# Substitutions in a nanobody against ThiS

The target was thiamine biosynthesis protein ThiS from Rhodospirillales, possibly a single domain of it: MSEITSATRPDTIRVTVNGEARHLPQGASLVALLAELGLDTRKVAVERNEEIVPRSTYAATRLEAGDSLEIVHFIGGG

The starting binder was this nanobody (VHH): EVQLVESGGGLVQPGRSLTLSCAASGFLSDSDVVGWYRQAPGKQRELVAAILGDGTNYADSVKGRFTISRDNAKNSIYLQMNSLRPEDTALYYCARLDPDSPNEETVWGQGTQVTVSS

A model of the two together, with the target as the first chain:
Amino acid sequence: MSEITSATRPDTIRVTVNGEARHLPQGASLVALLAELGLDTRKVAVERNEEIVPRSTYAATRLEAGDSLEIVHFIGGG
Amino acid sequence: EVQLVESGGGLVQPGRSLTLSCAASGFLSDSDVVGWYRQAPGKQRELVAAILGDGTNYADSVKGRFTISRDNAKNSIYLQMNSLRPEDTALYYCARLDPDSPNEETVWGQGTQVTVSS
């Protein structure tokens, strides 16, 4: 019987992105999350805990453990 | 002040089509997110389709059946609903938001009922 050691990383937080768990560094910003996902901030809309996040605040928005994020990506165009 | 007025709902048989319209007072800019949400009784409101500039987003349940479009000269957006199913029955709302403004609130229409039943 072996133990899972992932719980020994106290410098990370767990959030939910579009219904799926994701682990991020403590203090991660929303803009950093979007960059890691490869998303253009001009082509998304984000709800954090059922509230729309103003795009101008993405860099200042610090994510916390237990946050629920819904990210809508607008695809297409010329 | 911005107001949104939906129209085009009704009772239709499964497999038929409807077009919903949303007329805005004021304006619709390419920087606004404009979309359609729906809410069935006892369920949470869900995004159906939205448009931002030339980009679109569709809920998985409607992809390939619904098409959103906008006409900026008429300050209107449209939802073409094809191959309708009983599960599409809901009150459909048009909504607009400016994602660049930290103080901008989402504007909602009054809703238009779509009922898909044999």

The site on the target included strand residues V72 to I75, the glycine tail G76 to G78, loop residues K43, I52 and P54, and helix residue R55. Binder V33 in CDR1 and A50, L52 and N57 in CDR2 gathered around target F74, while binder framework residue L47 rested against target V72. CDR2 also formed hydrogen bonds with the target backbone at H73, I75 and G77. In CDR3, binder L97 lay against target I52, binder P102 against target P54, and binder P99 and D100 engaged target R55.

Numbering runs sequentially along each chain and follows no antibody scheme. Each design was compared with the parent sequence, meaning the best one up to that point. All structures and binding outcomes here came from computation, and none was measured.

1. The way I saw it, L52G was a large loss for predicted binding. In the parent sequence, this CDR2 leucine lay against target K43 and F74, but with glycine the binder could not be placed reliably on the target. Leucine can cover both an aromatic ring and the hydrocarbon stem of a lysine, so removing it probably took away an important nonpolar surface.

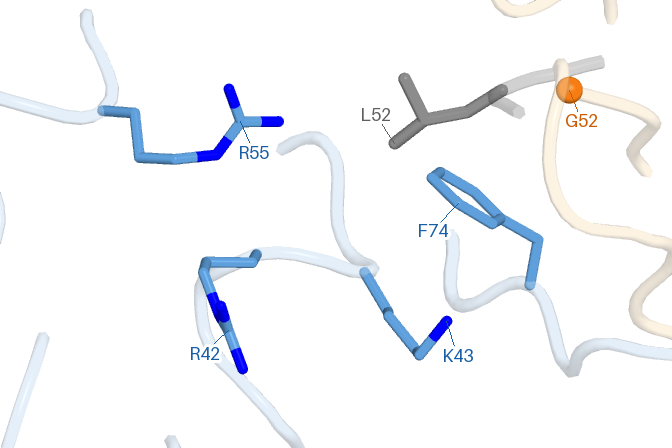
Binder L52G with target R42, K43, R55 and F74, showing the old side chain in gray, the new residue in orange and the target's residues in blue. In every panel, a dashed line is a polar contact in that particular model; a bond that most other predictions lack is treated as absent in the text.

2. If I had to sum up the prediction for V33L in a word, it would be worse. The CDR1 valine had touched target F74, and the leucine design gave no dependable model of the complex. Both residues are hydrophobic, which suggested a problem of shape: leucine reaches farther and branches at a different carbon.

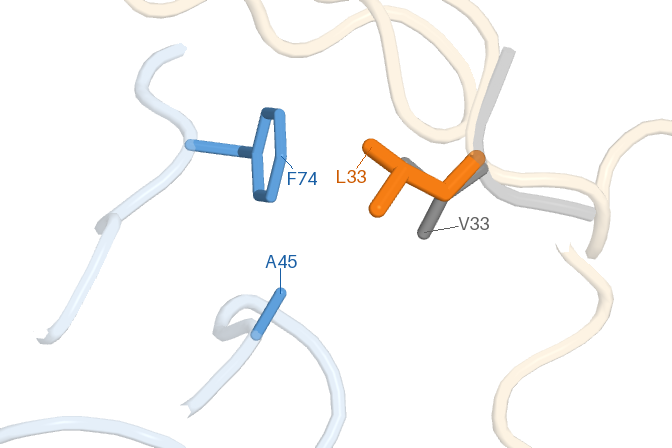
Binder V33L with target A45 and F74.

3. The binder bearing G55R underperformed the parent sequence in the prediction. This CDR2 glycine had only grazed target F74, I75 and G76, and with arginine the binding arrangement became uncertain. A long side chain may have been hard to accommodate so near the target's tail, though there were no reliable new contacts to confirm this.

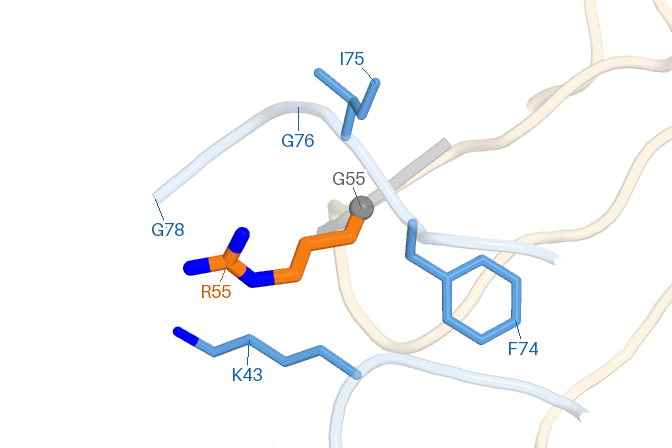
Binder G55R with target K43, F74, I75, G76 and G78.

4. As I read it, P99V was a non-event for predicted binding. Like proline, valine at this CDR3 position leaned on target R55 and shared a backbone-to-backbone hydrogen bond with it. Elsewhere, binder T56 gained a hydrogen bond to the backbone of target I75, and binder L47 lost its contact with target V72. Those shifts may have offset each other, and proline stayed.

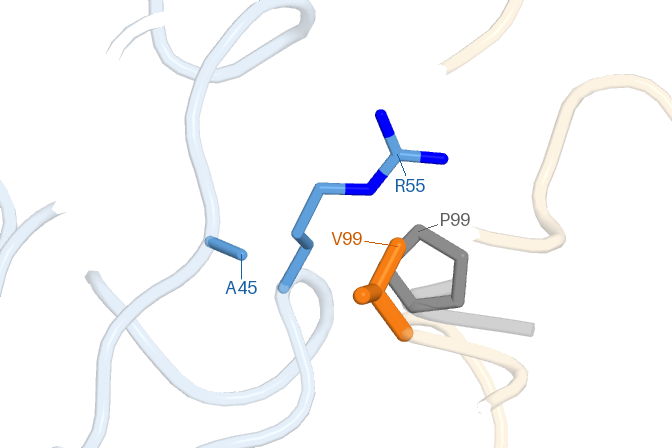
Binder P99V with target A45 and R55.

5. In a word, the computed result for G55M was worse. Glycine's light touch on target F74, I75 and G76 again gave way to a complex that could not be modelled with confidence. Methionine is long but uncharged, so positive charge alone seemed unlikely to explain the earlier arginine result. Size was the more plausible common cause.

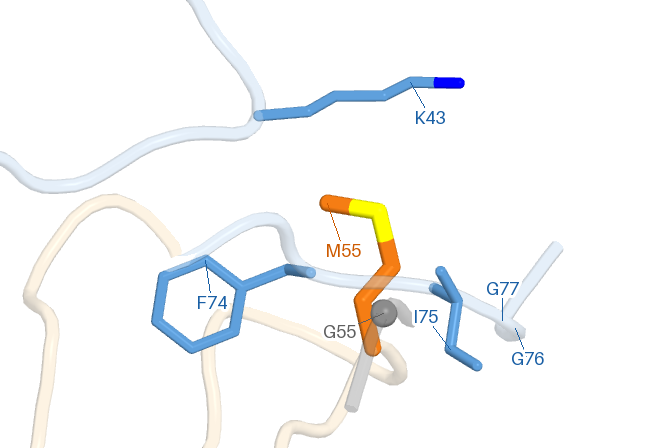
Binder G55M with target K43, F74, I75, G76 and G77.

6. The binder bearing E104P was predicted to outperform the parent sequence. The CDR3 glutamate had made no lasting contact with the target, whereas proline settled against target I52 and P54. Binder P102 meanwhile lost its contact with target P54. Proline's nonpolar ring probably suited this hydrophobic patch, and its restricted backbone may also have steadied the loop. E104P was carried forward.

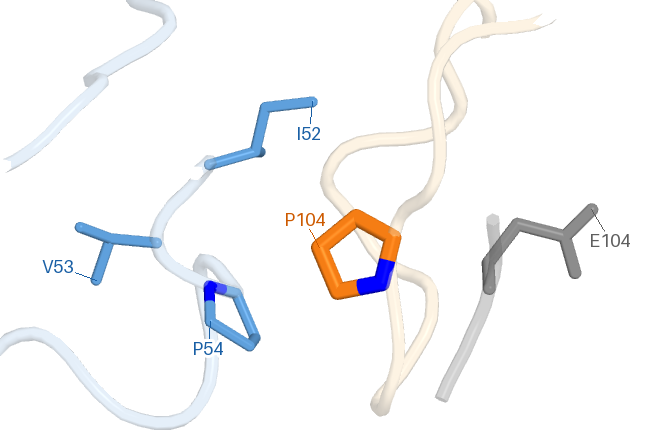
Binder E104P with target I52, V53 and P54.

7. To my eye, G55F was a loss for modelled binding. Where glycine had only brushed the surface, phenylalanine pressed against target K43, F74, I75 and G76. The added contacts did not explain the decline. As with arginine and methionine, fitting a large side chain here may have cost more than the extra packing returned, and glycine remained.

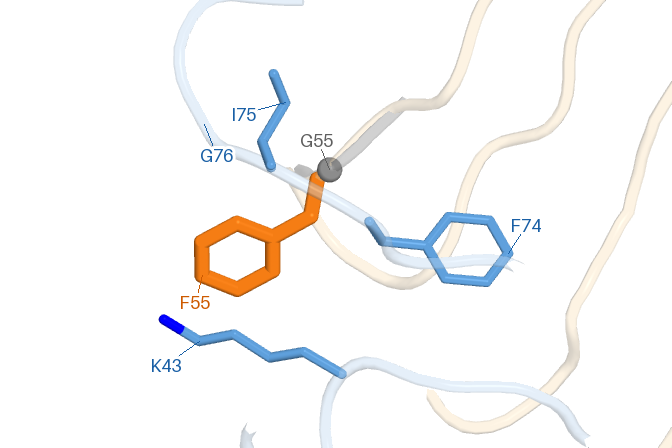
Binder G55F with target K43, F74, I75 and G76.

8. My one word for the predicted effect of T106R would be better. Threonine at this CDR3 position had scarcely reached target I52. Arginine lay against that isoleucine and formed a salt bridge with E47 on a target strand. Its length and positive tip likely helped by reaching an acidic group that threonine had left unused. T106R joined E104P in the parent sequence.

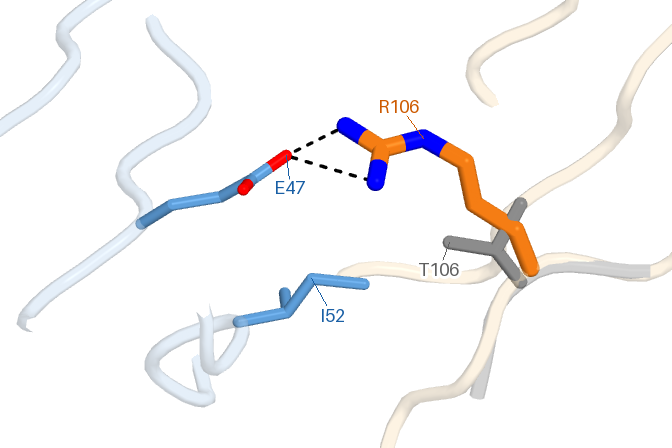
Binder T106R with target E47 and I52.

9. The binder bearing P99I performed about like the parent sequence in the computation. Isoleucine preserved the packing and backbone hydrogen bond with target R55 and also reached target A45. The extra nonpolar contact brought no clear benefit, suggesting that the preserved interaction mattered more. The substitution was not kept.

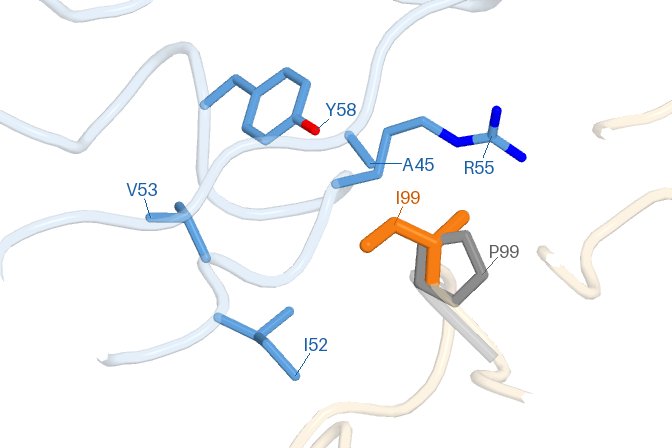
Binder P99I with target A45, I52, V53, R55 and Y58.

10. The way I saw it, D54E made little difference to predicted binding. In the current parent sequence, this CDR2 aspartate simply rested against target G77. The longer glutamate did likewise and added a hydrogen bond to the backbone of target G78. Terminal glycines tend to be mobile, so a bond to one may have been worth little. Aspartate stayed.

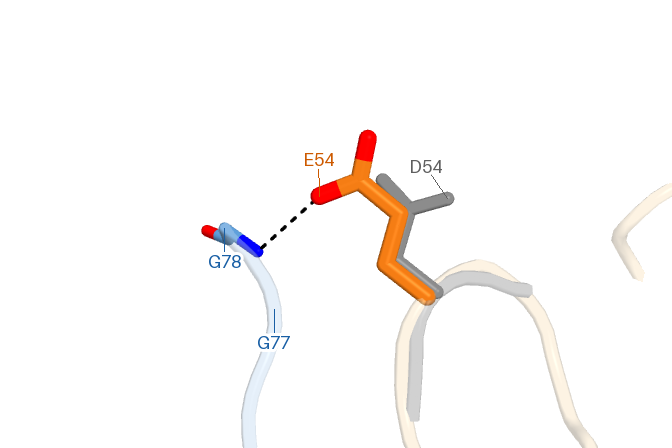
Binder D54E with target G77 and G78.

11. Summed up in a word, the prediction for E105K was neutral. Glutamate and lysine alike made only glancing contact with target I52. Indifference to a full charge reversal suggested that this CDR3 side chain faced mostly solvent, even though its neighbors on either side engaged the target. The parent sequence was unchanged.

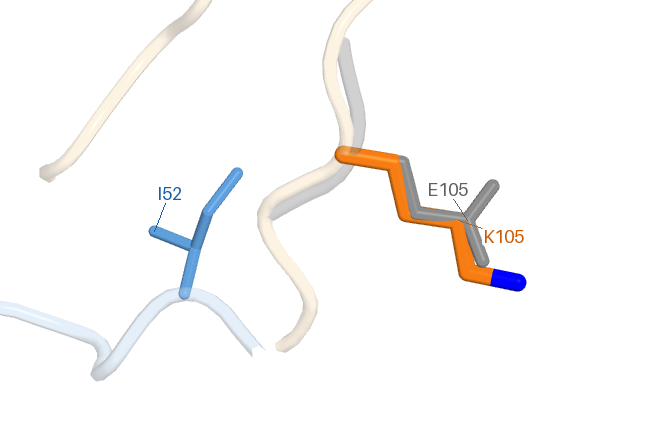
Binder E105K with target I52.

12. The binder bearing A50H fell far below the parent sequence in predicted binding. Both alanine and histidine at this CDR2 position touched target F74, so the contacts alone did not account for the drop. My inference was that a methyl group fitted closely beside the target's ring, where a larger, polar imidazole was poorly accommodated. Alanine was retained.

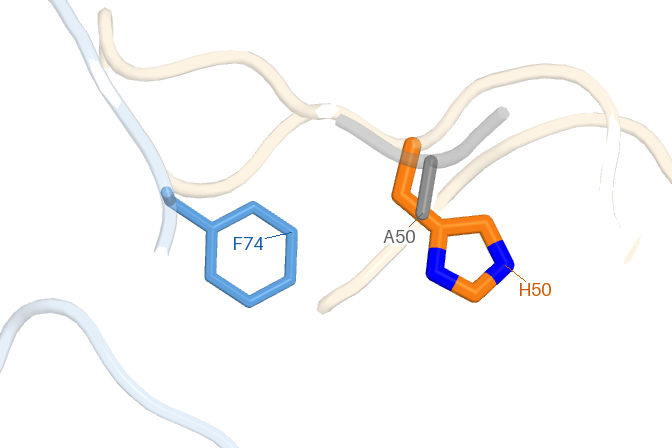
Binder A50H with target F74.

13. As I read it, D54G was a non-event for computed binding. Aspartate's packing against target G77 was replaced by a hydrogen bond between the new glycine's backbone and that of the same target residue. Together with D54E, this suggested that neither side-chain length nor negative charge was critical here. The substitution was not carried forward.

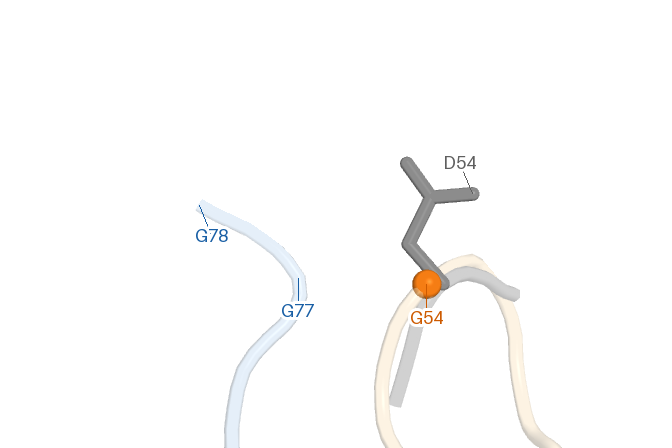
Binder D54G with target G77 and G78.

14. If I had to give the modelled outcome of L97D one word, it would be better. Aspartate kept the CDR3 leucine's contact with target I52 but brought a negative charge close to target E47, and binder R106 ceased to lie against target I52. These contacts did not explain the gain, since like charges ordinarily repel. L97D entered the parent sequence alongside E104P and T106R.

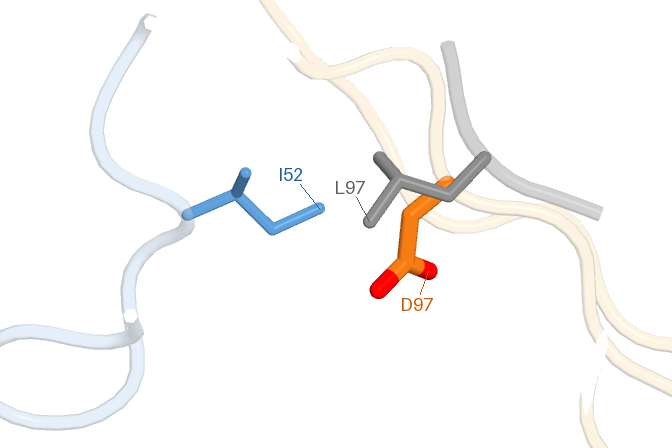
Binder L97D with target I52.

15. The binder bearing G55N was predicted to perform much like the parent sequence. Asparagine made fuller contact than glycine with target F74, I75 and G76 and hydrogen-bonded to the backbone of target G76. The backbone of binder S31 also gained a hydrogen bond to target R55. Asparagine is smaller than the earlier replacements and more readily adopts glycine-like backbone angles, either of which might explain its tolerance, although the parent sequence had also changed. Glycine stayed.

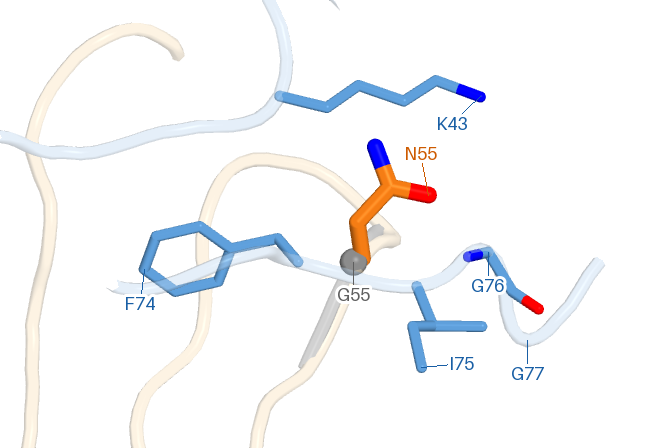
Binder G55N with target K43, F74, I75, G76 and G77.

16. To my eye, L52V was a heavy loss for predicted binding. Valine still touched target F74 but no longer reached target K43 as leucine had. Read alongside L52G, this implied that hydrophobic character was not enough, and that the position needed leucine's reach across both target residues. Leucine was retained.

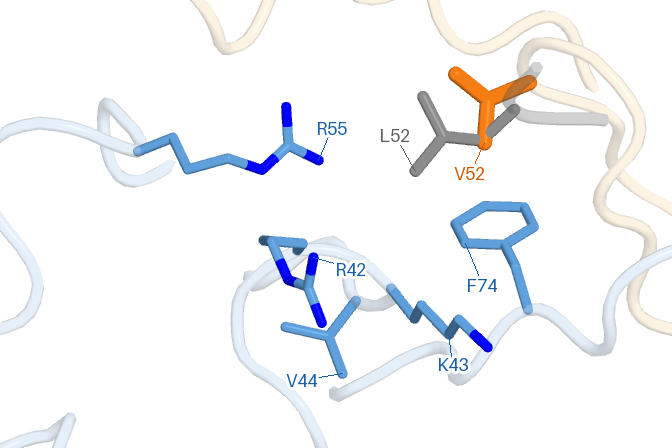
Binder L52V with target R42, K43, V44, R55 and F74.

17. In a word, P99I, now made in the parent sequence carrying L97D, was computed to be neutral. Isoleucine preserved proline's backbone hydrogen bond and packing with target R55, this time without reaching target A45. A similar outcome with and without that contact suggested it contributed little. Proline remained.

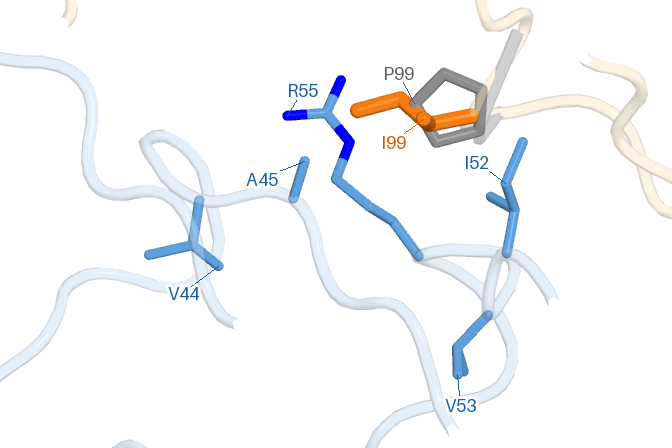
Binder P99I with target V44, A45, I52, V53 and R55.

The best design overall carried L97D, E104P and T106R: EVQLVESGGGLVQPGRSLTLSCAASGFLSDSDVVGWYRQAPGKQRELVAAILGDGTNYADSVKGRFTISRDNAKNSIYLQMNSLRPEDTALYYCARDDPDSPNPERVWGQGTQVTVSS

Its predicted binding was far better than that of the starting nanobody, and its interface was modelled with confidence. All the retained substitutions lay in CDR3, while the binder residues around target F74 were unchanged.

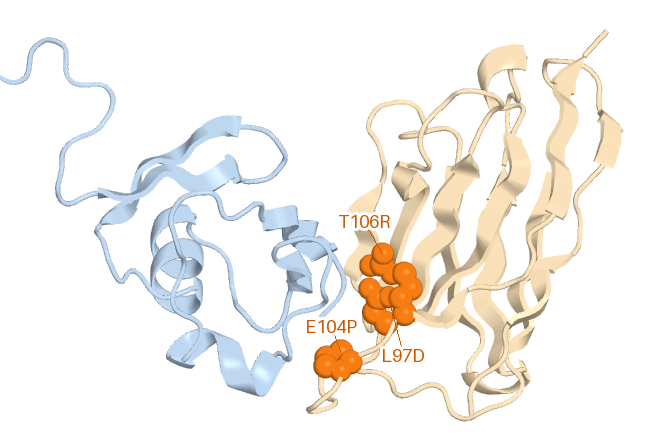
The whole final complex, with the target in pale blue, the binder in pale orange and the side chains from L97D, E104P and T106R as orange spheres.

Against this target, the predictions favored a closely fitted surface around target F74: valine at binder position 33, a small alanine at 50, and at 52 a leucine long enough to reach target K43 as well. Binder L47, T56 and N57 supported the interface along target V72 to I75, and binder D100 paired with target R55, although these positions were never varied.

In CDR3, the predictions favored proline at binder position 104 against target I52 and P54, and a long, positive arginine at 106 to pair with target E47. They also preferred aspartate to leucine at binder position 97, for reasons that remained unclear. Binder position 99 accepted proline, valine or isoleucine, each preserving the backbone hydrogen bond with target R55, and binder positions 54 and 105 tolerated the substitutions tried.

The changes to avoid, according to the predictions, were shortening binder L52, enlarging binder V33 or A50, and putting a long or bulky side chain at binder position 55, where glycine or asparagine fared best. Around target F74, fit appeared to matter more than added contact.